# Mutating a minibinder against a Bacteroidota globin

The target was a globin domain-containing protein from Bacteroidota, possibly just one domain of it.

Target sequence: MTHHQINLIRSSWAKVNEMDVVAVGNLFYNKIFEMAPAARQMFKGSIAEQSRKVFSMLNYVISKLDKLEDIISEVEKLAKRHAGYGVKEEHYTVVGNALLWTLEKGLGEYWNEELKQAWTDCYSTLATAMINAAQPTANAA

Starting binder: SFFSFFSREFLKPLLSFLGGFAPPFFSFLYALIRIDNPDDDEEEDDKQYAKFAKAISSGDSTEDEVVDAAMEFLDHFRERQ

All structures and outcomes here were computed, and none was confirmed by experiment.

## Trial 1: E9Q/L32R

Binder E9 made a backbone hydrogen bond to target Q50, while L32 lay against target Y60, K64 and I71. In the computational screen, E9Q/L32R was predicted to weaken binding, so the starting binder remained the working design. The variant could not be placed reliably. Arginine may have suited a partly hydrophobic site beside a lysine poorly, though E9Q could also have contributed.

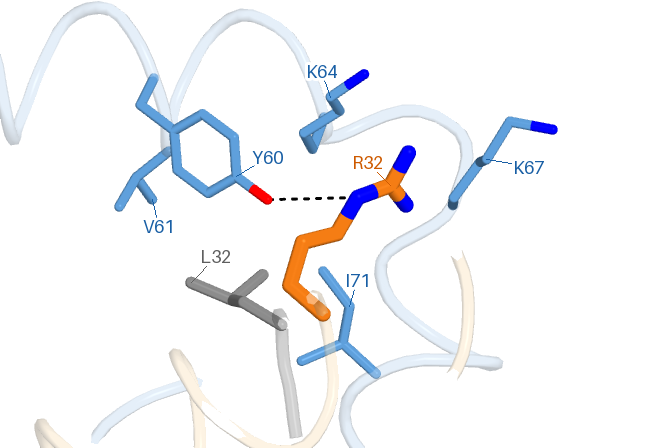
L32R near target Y60, K64 and I71, with the old side chain gray, the new one orange and target residues blue. These views use one predicted model apiece and draw its polar contacts as dashes; a bond that most other predictions lack is treated as absent in the text.

## Trial 2: F6V/P13W

Binder F6 touched target M57, and P13 touched target F43. The F6V/P13W variant was likely on par with the working design and was not kept. Tryptophan extended to target Y29 and M42, but valine found no stable partner and binder E9 lost its hydrogen bond. Gains and losses may have cancelled.

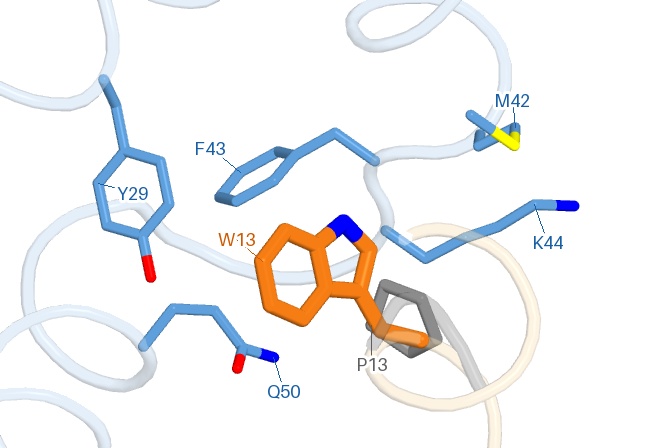
P13W with target Y29, M42 and F43.

## Trial 3: F5I/P24G

Binder F5 met target S56 and made a backbone hydrogen bond to K53; P24 rested on target V87, M130 and A134. According to the prediction, F5I/P24G bound better, and it became the working design. Isoleucine lay along target K53, S56 and M57. Glycine made little contact itself, but perhaps let its helix settle, since binder F25 now reached target M130 and binder D36 paired with target K67.

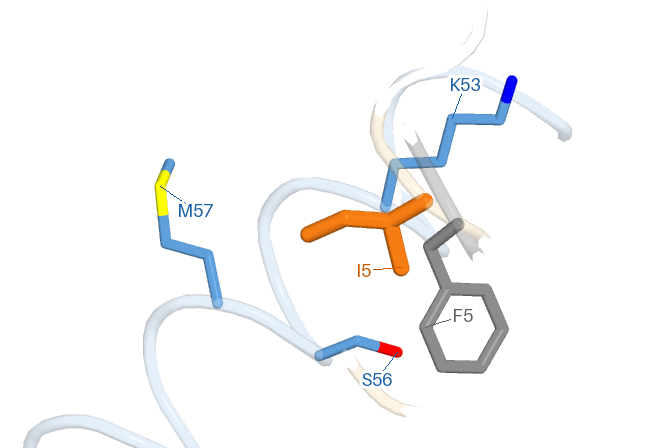
F5I with target K53, S56 and M57.

## Trial 4: A31L/D36L

Binder A31 sat against target E74 and V75. Binder D36 hydrogen-bonded to target Y60 and formed salt bridges with K64 and K67. A31L/D36L was predicted to weaken binding greatly and was dropped. No dependable binding arrangement emerged. Leucine cannot replace aspartate's polar bonds, and it may also have crowded the alanine's site.

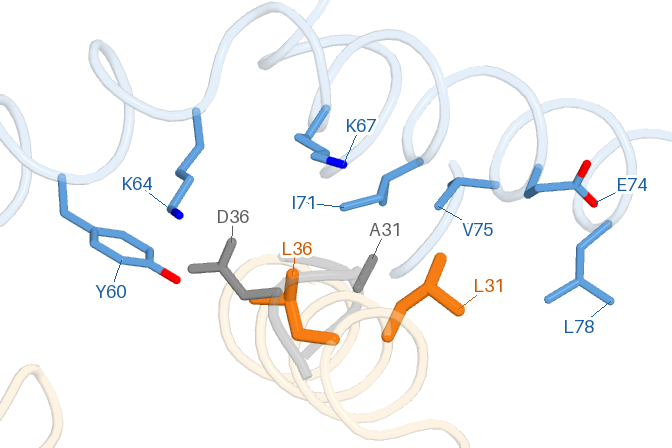
A31L/D36L near target Y60, K64, K67, E74 and V75.

## Trial 5: S7Q/G20T

Binder S7 hydrogen-bonded to target K53, while G20 grazed target G86, V87 and E89. S7Q/G20T was expected to be a poorer binder and was set aside. Glutamine held no lasting contact, and the binder shifted, bringing threonine against target M42. The lost hydrogen bond or a less flexible loop could have been responsible.

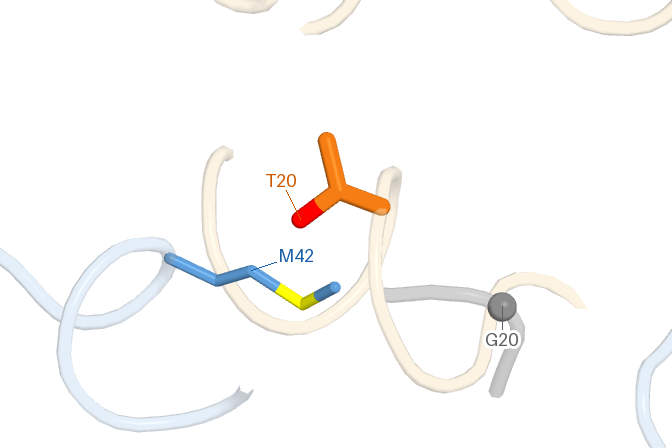
G20T beside target M42, with the old binder laid onto the new pose.

## Trial 6: G20V/G24F

Binder G20 skimmed the target loop around V87, and G24 lay loosely by target M130, A133 and A134. The prediction had G20V/G24F binding worse, leaving the working design unchanged. Valine reached target H91, and phenylalanine met V87, M130 and A134, but binder F17 lost its hold on target H91. The added bulk seemed to displace existing contacts.

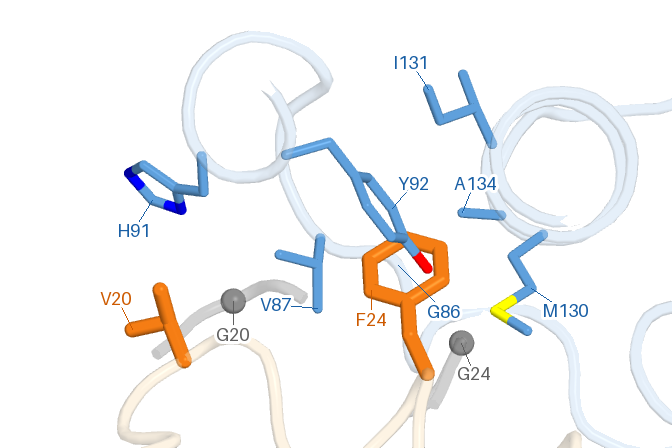
G20V/G24F with target V87, H91, M130 and A134.

## Trial 7: L18T/F21M

Binder L18 brushed target E89, and F21 lay against target E90, Y92, M130 and I131. L18T/F21M was predicted to leave binding about the same and was not adopted. Threonine remained peripheral; methionine contacted target H91, Y92 and V95, with a backbone hydrogen bond to Y92. The aromatic ring at binder position 21 therefore looked dispensable.

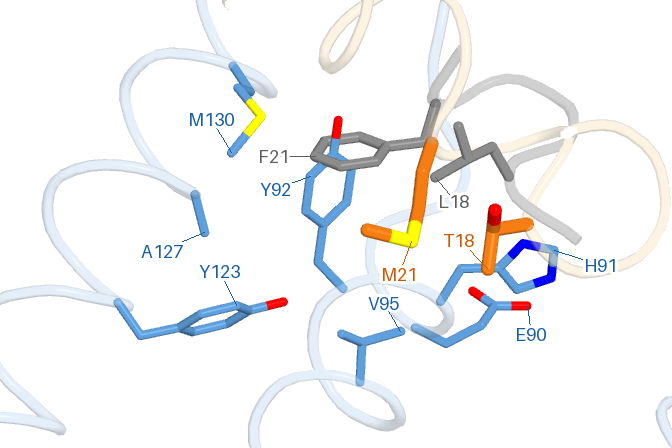
L18T/F21M with target H91, Y92 and V95.

## Trial 8: F6Y/S16G

Binder F6 now only grazed target M57, while S16 rested on target M42. F6Y/S16G likely matched the working design, which stayed in place. Tyrosine had no consistent partner, and glycine hardly reached target M42. New backbone hydrogen bonds from binder G20 may have offset those lost at binder S7 and F17.

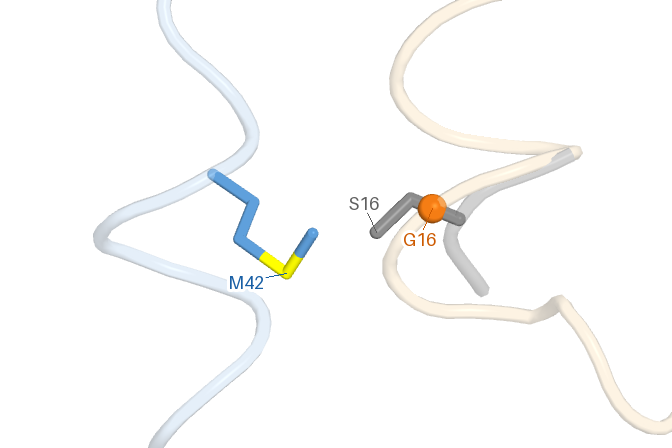
S16G beside target M42.

## Trial 9: F21G/I35V

Binder F21 contacted target E90, Y92, M130 and I131, and I35 contacted target K67, D70, I71 and E74. By the prediction, F21G/I35V bound better, and it was carried forward. Glycine made a backbone hydrogen bond to target Y92, while valine kept all of isoleucine's partners. Smaller side chains may have allowed a closer fit, although neither mutation was tested alone.

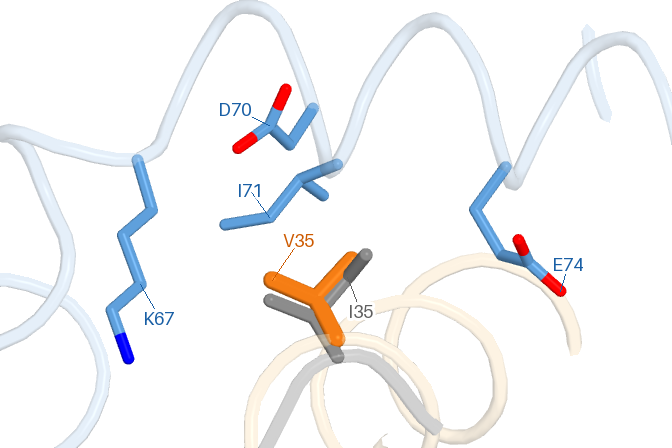
I35V with target K67, D70, I71 and E74.

## Trial 10: F6P/F17I

Binder F6 touched target M57. Binder F17 nestled among target I32, A39, M42, F43, H91 and V95, with a backbone hydrogen bond to H91. The screen predicted weaker binding for F6P/F17I, and it was discarded. Proline just brushed target K53, and isoleucine retained only target I32. Since other replacements of F6 had been tolerated, an underfilled pocket was the likelier cause, though proline might also have distorted its loop.

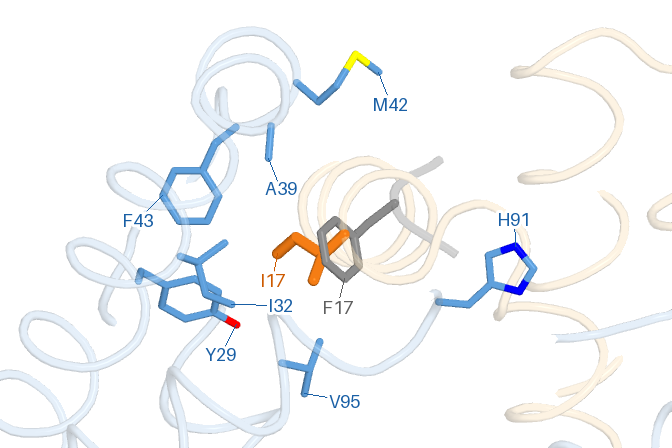
F17I among target I32, A39, M42, F43, H91 and V95.

## Trial 11: G24K/V35E

Binder G24 lightly touched target Y92, M130, A133 and A134; V35 lay against target K67, D70, I71 and E74. G24K/V35E was modelled as a poorer binder and was not retained. Glutamate formed a salt bridge with target K67 but approached the negatively charged D70. Lysine met target G86, M130 and A134, while binder F25 lost M130. Both repulsion and crowding were plausible.

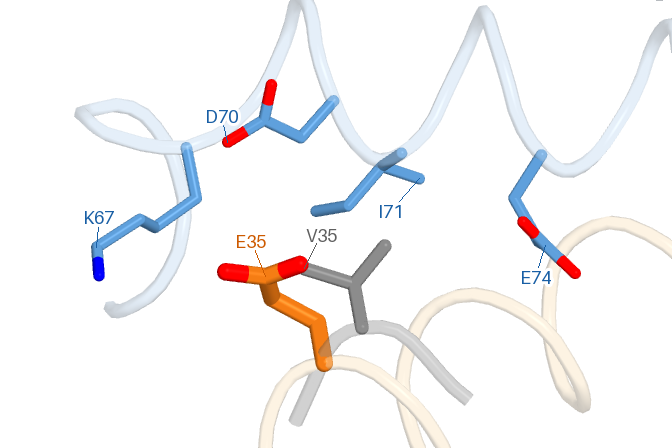
V35E with target K67, D70, I71 and E74.

## Trial 12: S7R/G21A

Binder S7 hydrogen-bonded to target K53, as did the backbone of G21 to target Y92. According to the prediction, S7R/G21A bound worse, so it was dropped. Alanine kept the backbone bond and added packing with target H91 and Y92, but arginine found no stable partner. Both longer replacements for serine had now lost the K53 bond, suggesting that a short polar side chain fitted best.

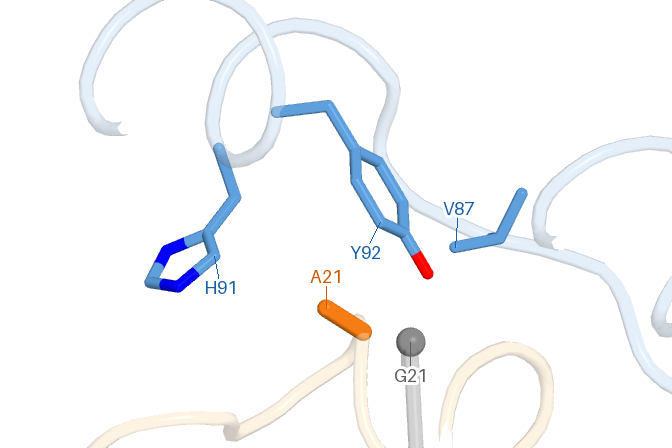
G21A with target V87, H91 and Y92.

## Trial 13: F25S/E42L

Binder F25 spanned target M57 and M130. Binder E42 formed a salt bridge with target R81 but sat near the like-charged E74. F25S/E42L was predicted to leave binding essentially unchanged and was not kept. Serine hydrogen-bonded to target Y92, and leucine scarcely reached R81. The new bond and relief of repulsion perhaps balanced the lost interactions.

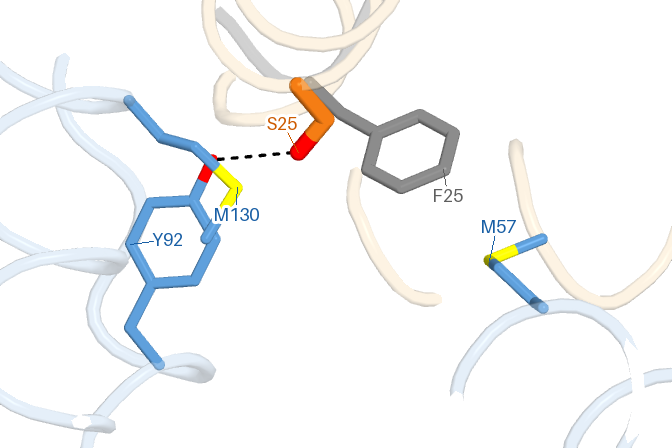
F25S with target M57, Y92 and M130.

## Trial 14: G24F/D46A

Binder G24 sat loosely by target Y92, M130, A133 and A134, and D46 formed a salt bridge with target R81. G24F/D46A was predicted to be a poorer binder than the working design, which was retained. Alanine touched target R81 but could not pair with its charge. Phenylalanine met target V87 and A134, and binder F17 again lost its hydrogen bond to target H91, consistent with crowding.

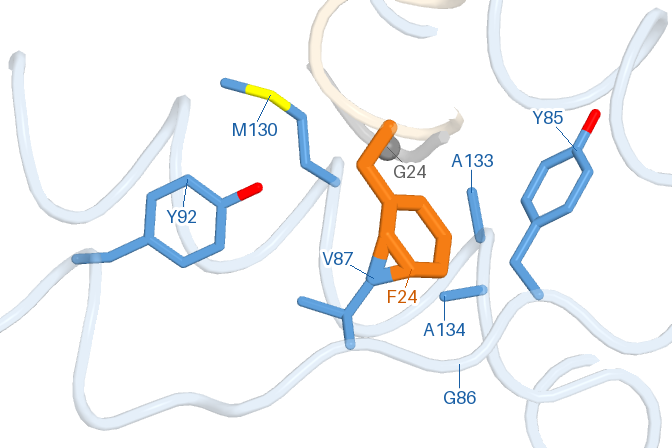
G24F with target V87, Y92, M130 and A134.

## Trial 15: G24T/S27F

Binder G24 made its usual light contacts around target M130, while S27 grazed target L78 and A133. The prediction placed G24T/S27F below the working design, and it was set aside. Threonine met target V87 and Y92, and phenylalanine reached V75, L78, A79, Y85 and M130. However, binder F10 lost target M57, and F17 lost target A39 and M42. Bulk here may have levered the neighboring helix away.

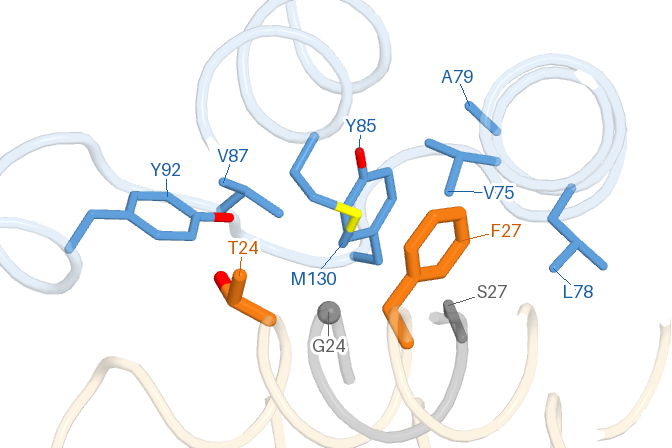
G24T/S27F with target V75, L78, Y85, V87, Y92 and M130.

## Trial 16: S4D/S27T

Binder S4 brushed target K53, and S27 brushed target L78 and A133. S4D/S27T was predicted to strengthen binding and became the working design. Aspartate had no persistent partner, but threonine packed against target V75, L78 and A133, and binder F28 also gained V75. An extra methyl group plausibly filled a small hydrophobic gap, though S4D's share was unknown.

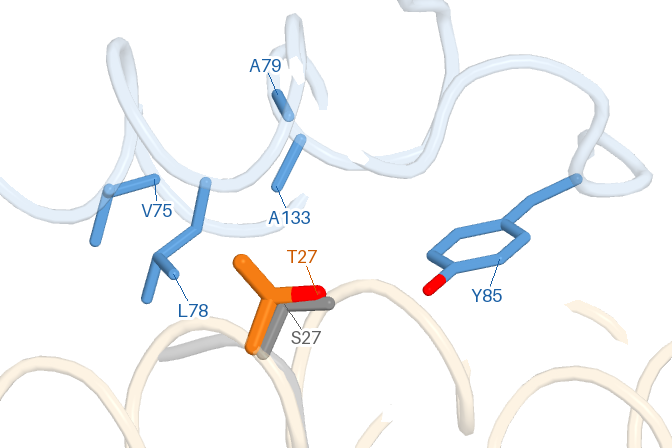
S27T with target V75, L78 and A133.

## Trial 17: D46Y/Y49N

Binder D46 paired with target R81 and now hydrogen-bonded to H82, against which binder Y49 rested. D46Y/Y49N was expected to give a poorer binder and was not adopted. Tyrosine lay on target L78, R81 and H82, and asparagine touched L78 and hydrogen-bonded to H82. Binder positions 42 and 46 lost their salt bridges to target R81, and a new one from binder E43 apparently did not compensate.

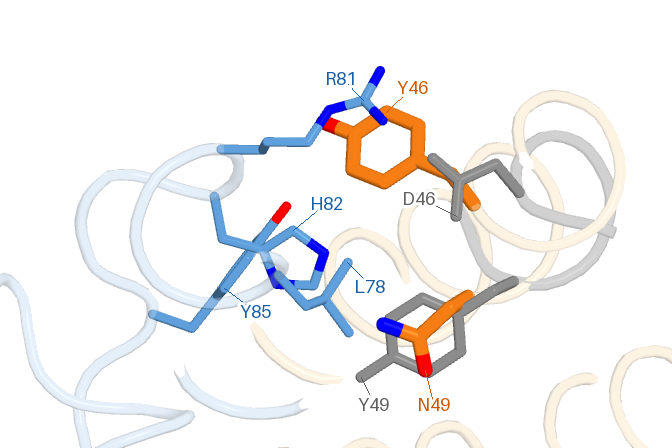
D46Y/Y49N with target L78, R81 and H82.

## Trial 18: S57K/E79A

Binder S57 touched target Y85, while E79 had no regular target contact. According to the prediction, S57K/E79A bound better, and it was carried forward. Lysine both lay against target Y85 and hydrogen-bonded to it, and binder G20 gained a backbone hydrogen bond with target V87. Lysine was the more direct explanation, since alanine also lacked a stable partner, but an indirect effect remained possible.

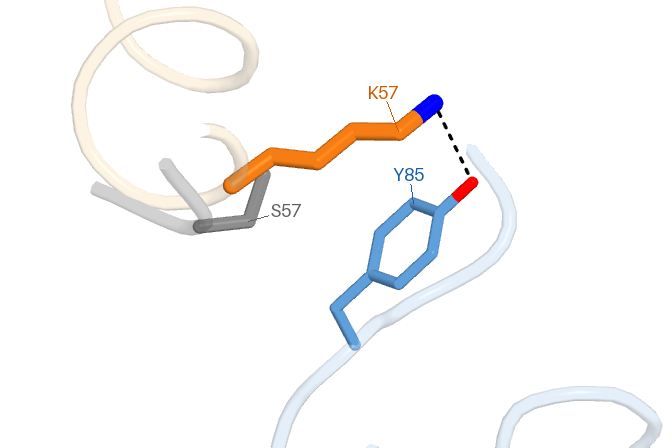
S57K beside target Y85.

## The final design

The best design carried S4D/F5I/F21G/P24G/S27T/I35V/S57K/E79A. It had a confidently modelled interface and was predicted to bind far better than the starting binder.

Final binder: SFFDIFSREFLKPLLSFLGGGAPGFFTFLYALIRVDNPDDDEEEDDKQYAKFAKAIKSGDSTEDEVVDAAMEFLDHFRARQ

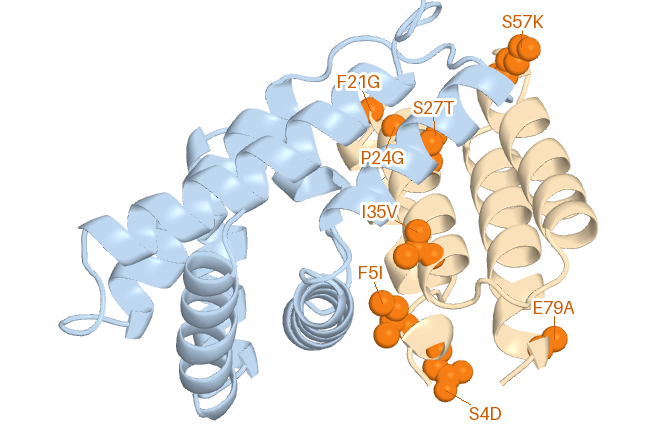
The final complex, with the target pale blue, the binder pale orange and side chains that differ from the start as orange spheres.

## What the predictions favored

Mutations came in pairs, so preferences at single positions were inferences. The predictions favored hydrophobic anchors, particularly binder F17 in the pocket around target I32, M42, F43 and V95, and L32 against target Y60 and I71. Binder I5 and F10 covered target M57, and F28 lay among target V61, I71, L126 and M130, although F10 and F28 were never varied.

Between the anchors, the predictions favored small residues: glycine at binder positions 20, 21 and 24, alanine at 31, threonine at 27 and valine at 35. Around them, they favored binder D36 facing target K64 and K67, D46 facing target R81 and H82, S7 bonding to target K53, and K57 against target Y85.

The changes to avoid were side chains at binder positions 20 and 24, a large ring at 27, a smaller residue at 17, charge at 32 or 35, and loss of either interface aspartate at 36 or 46. Extra contacts at a mutated residue often came with losses elsewhere, and the predictions tended to favor designs that kept the anchors seated.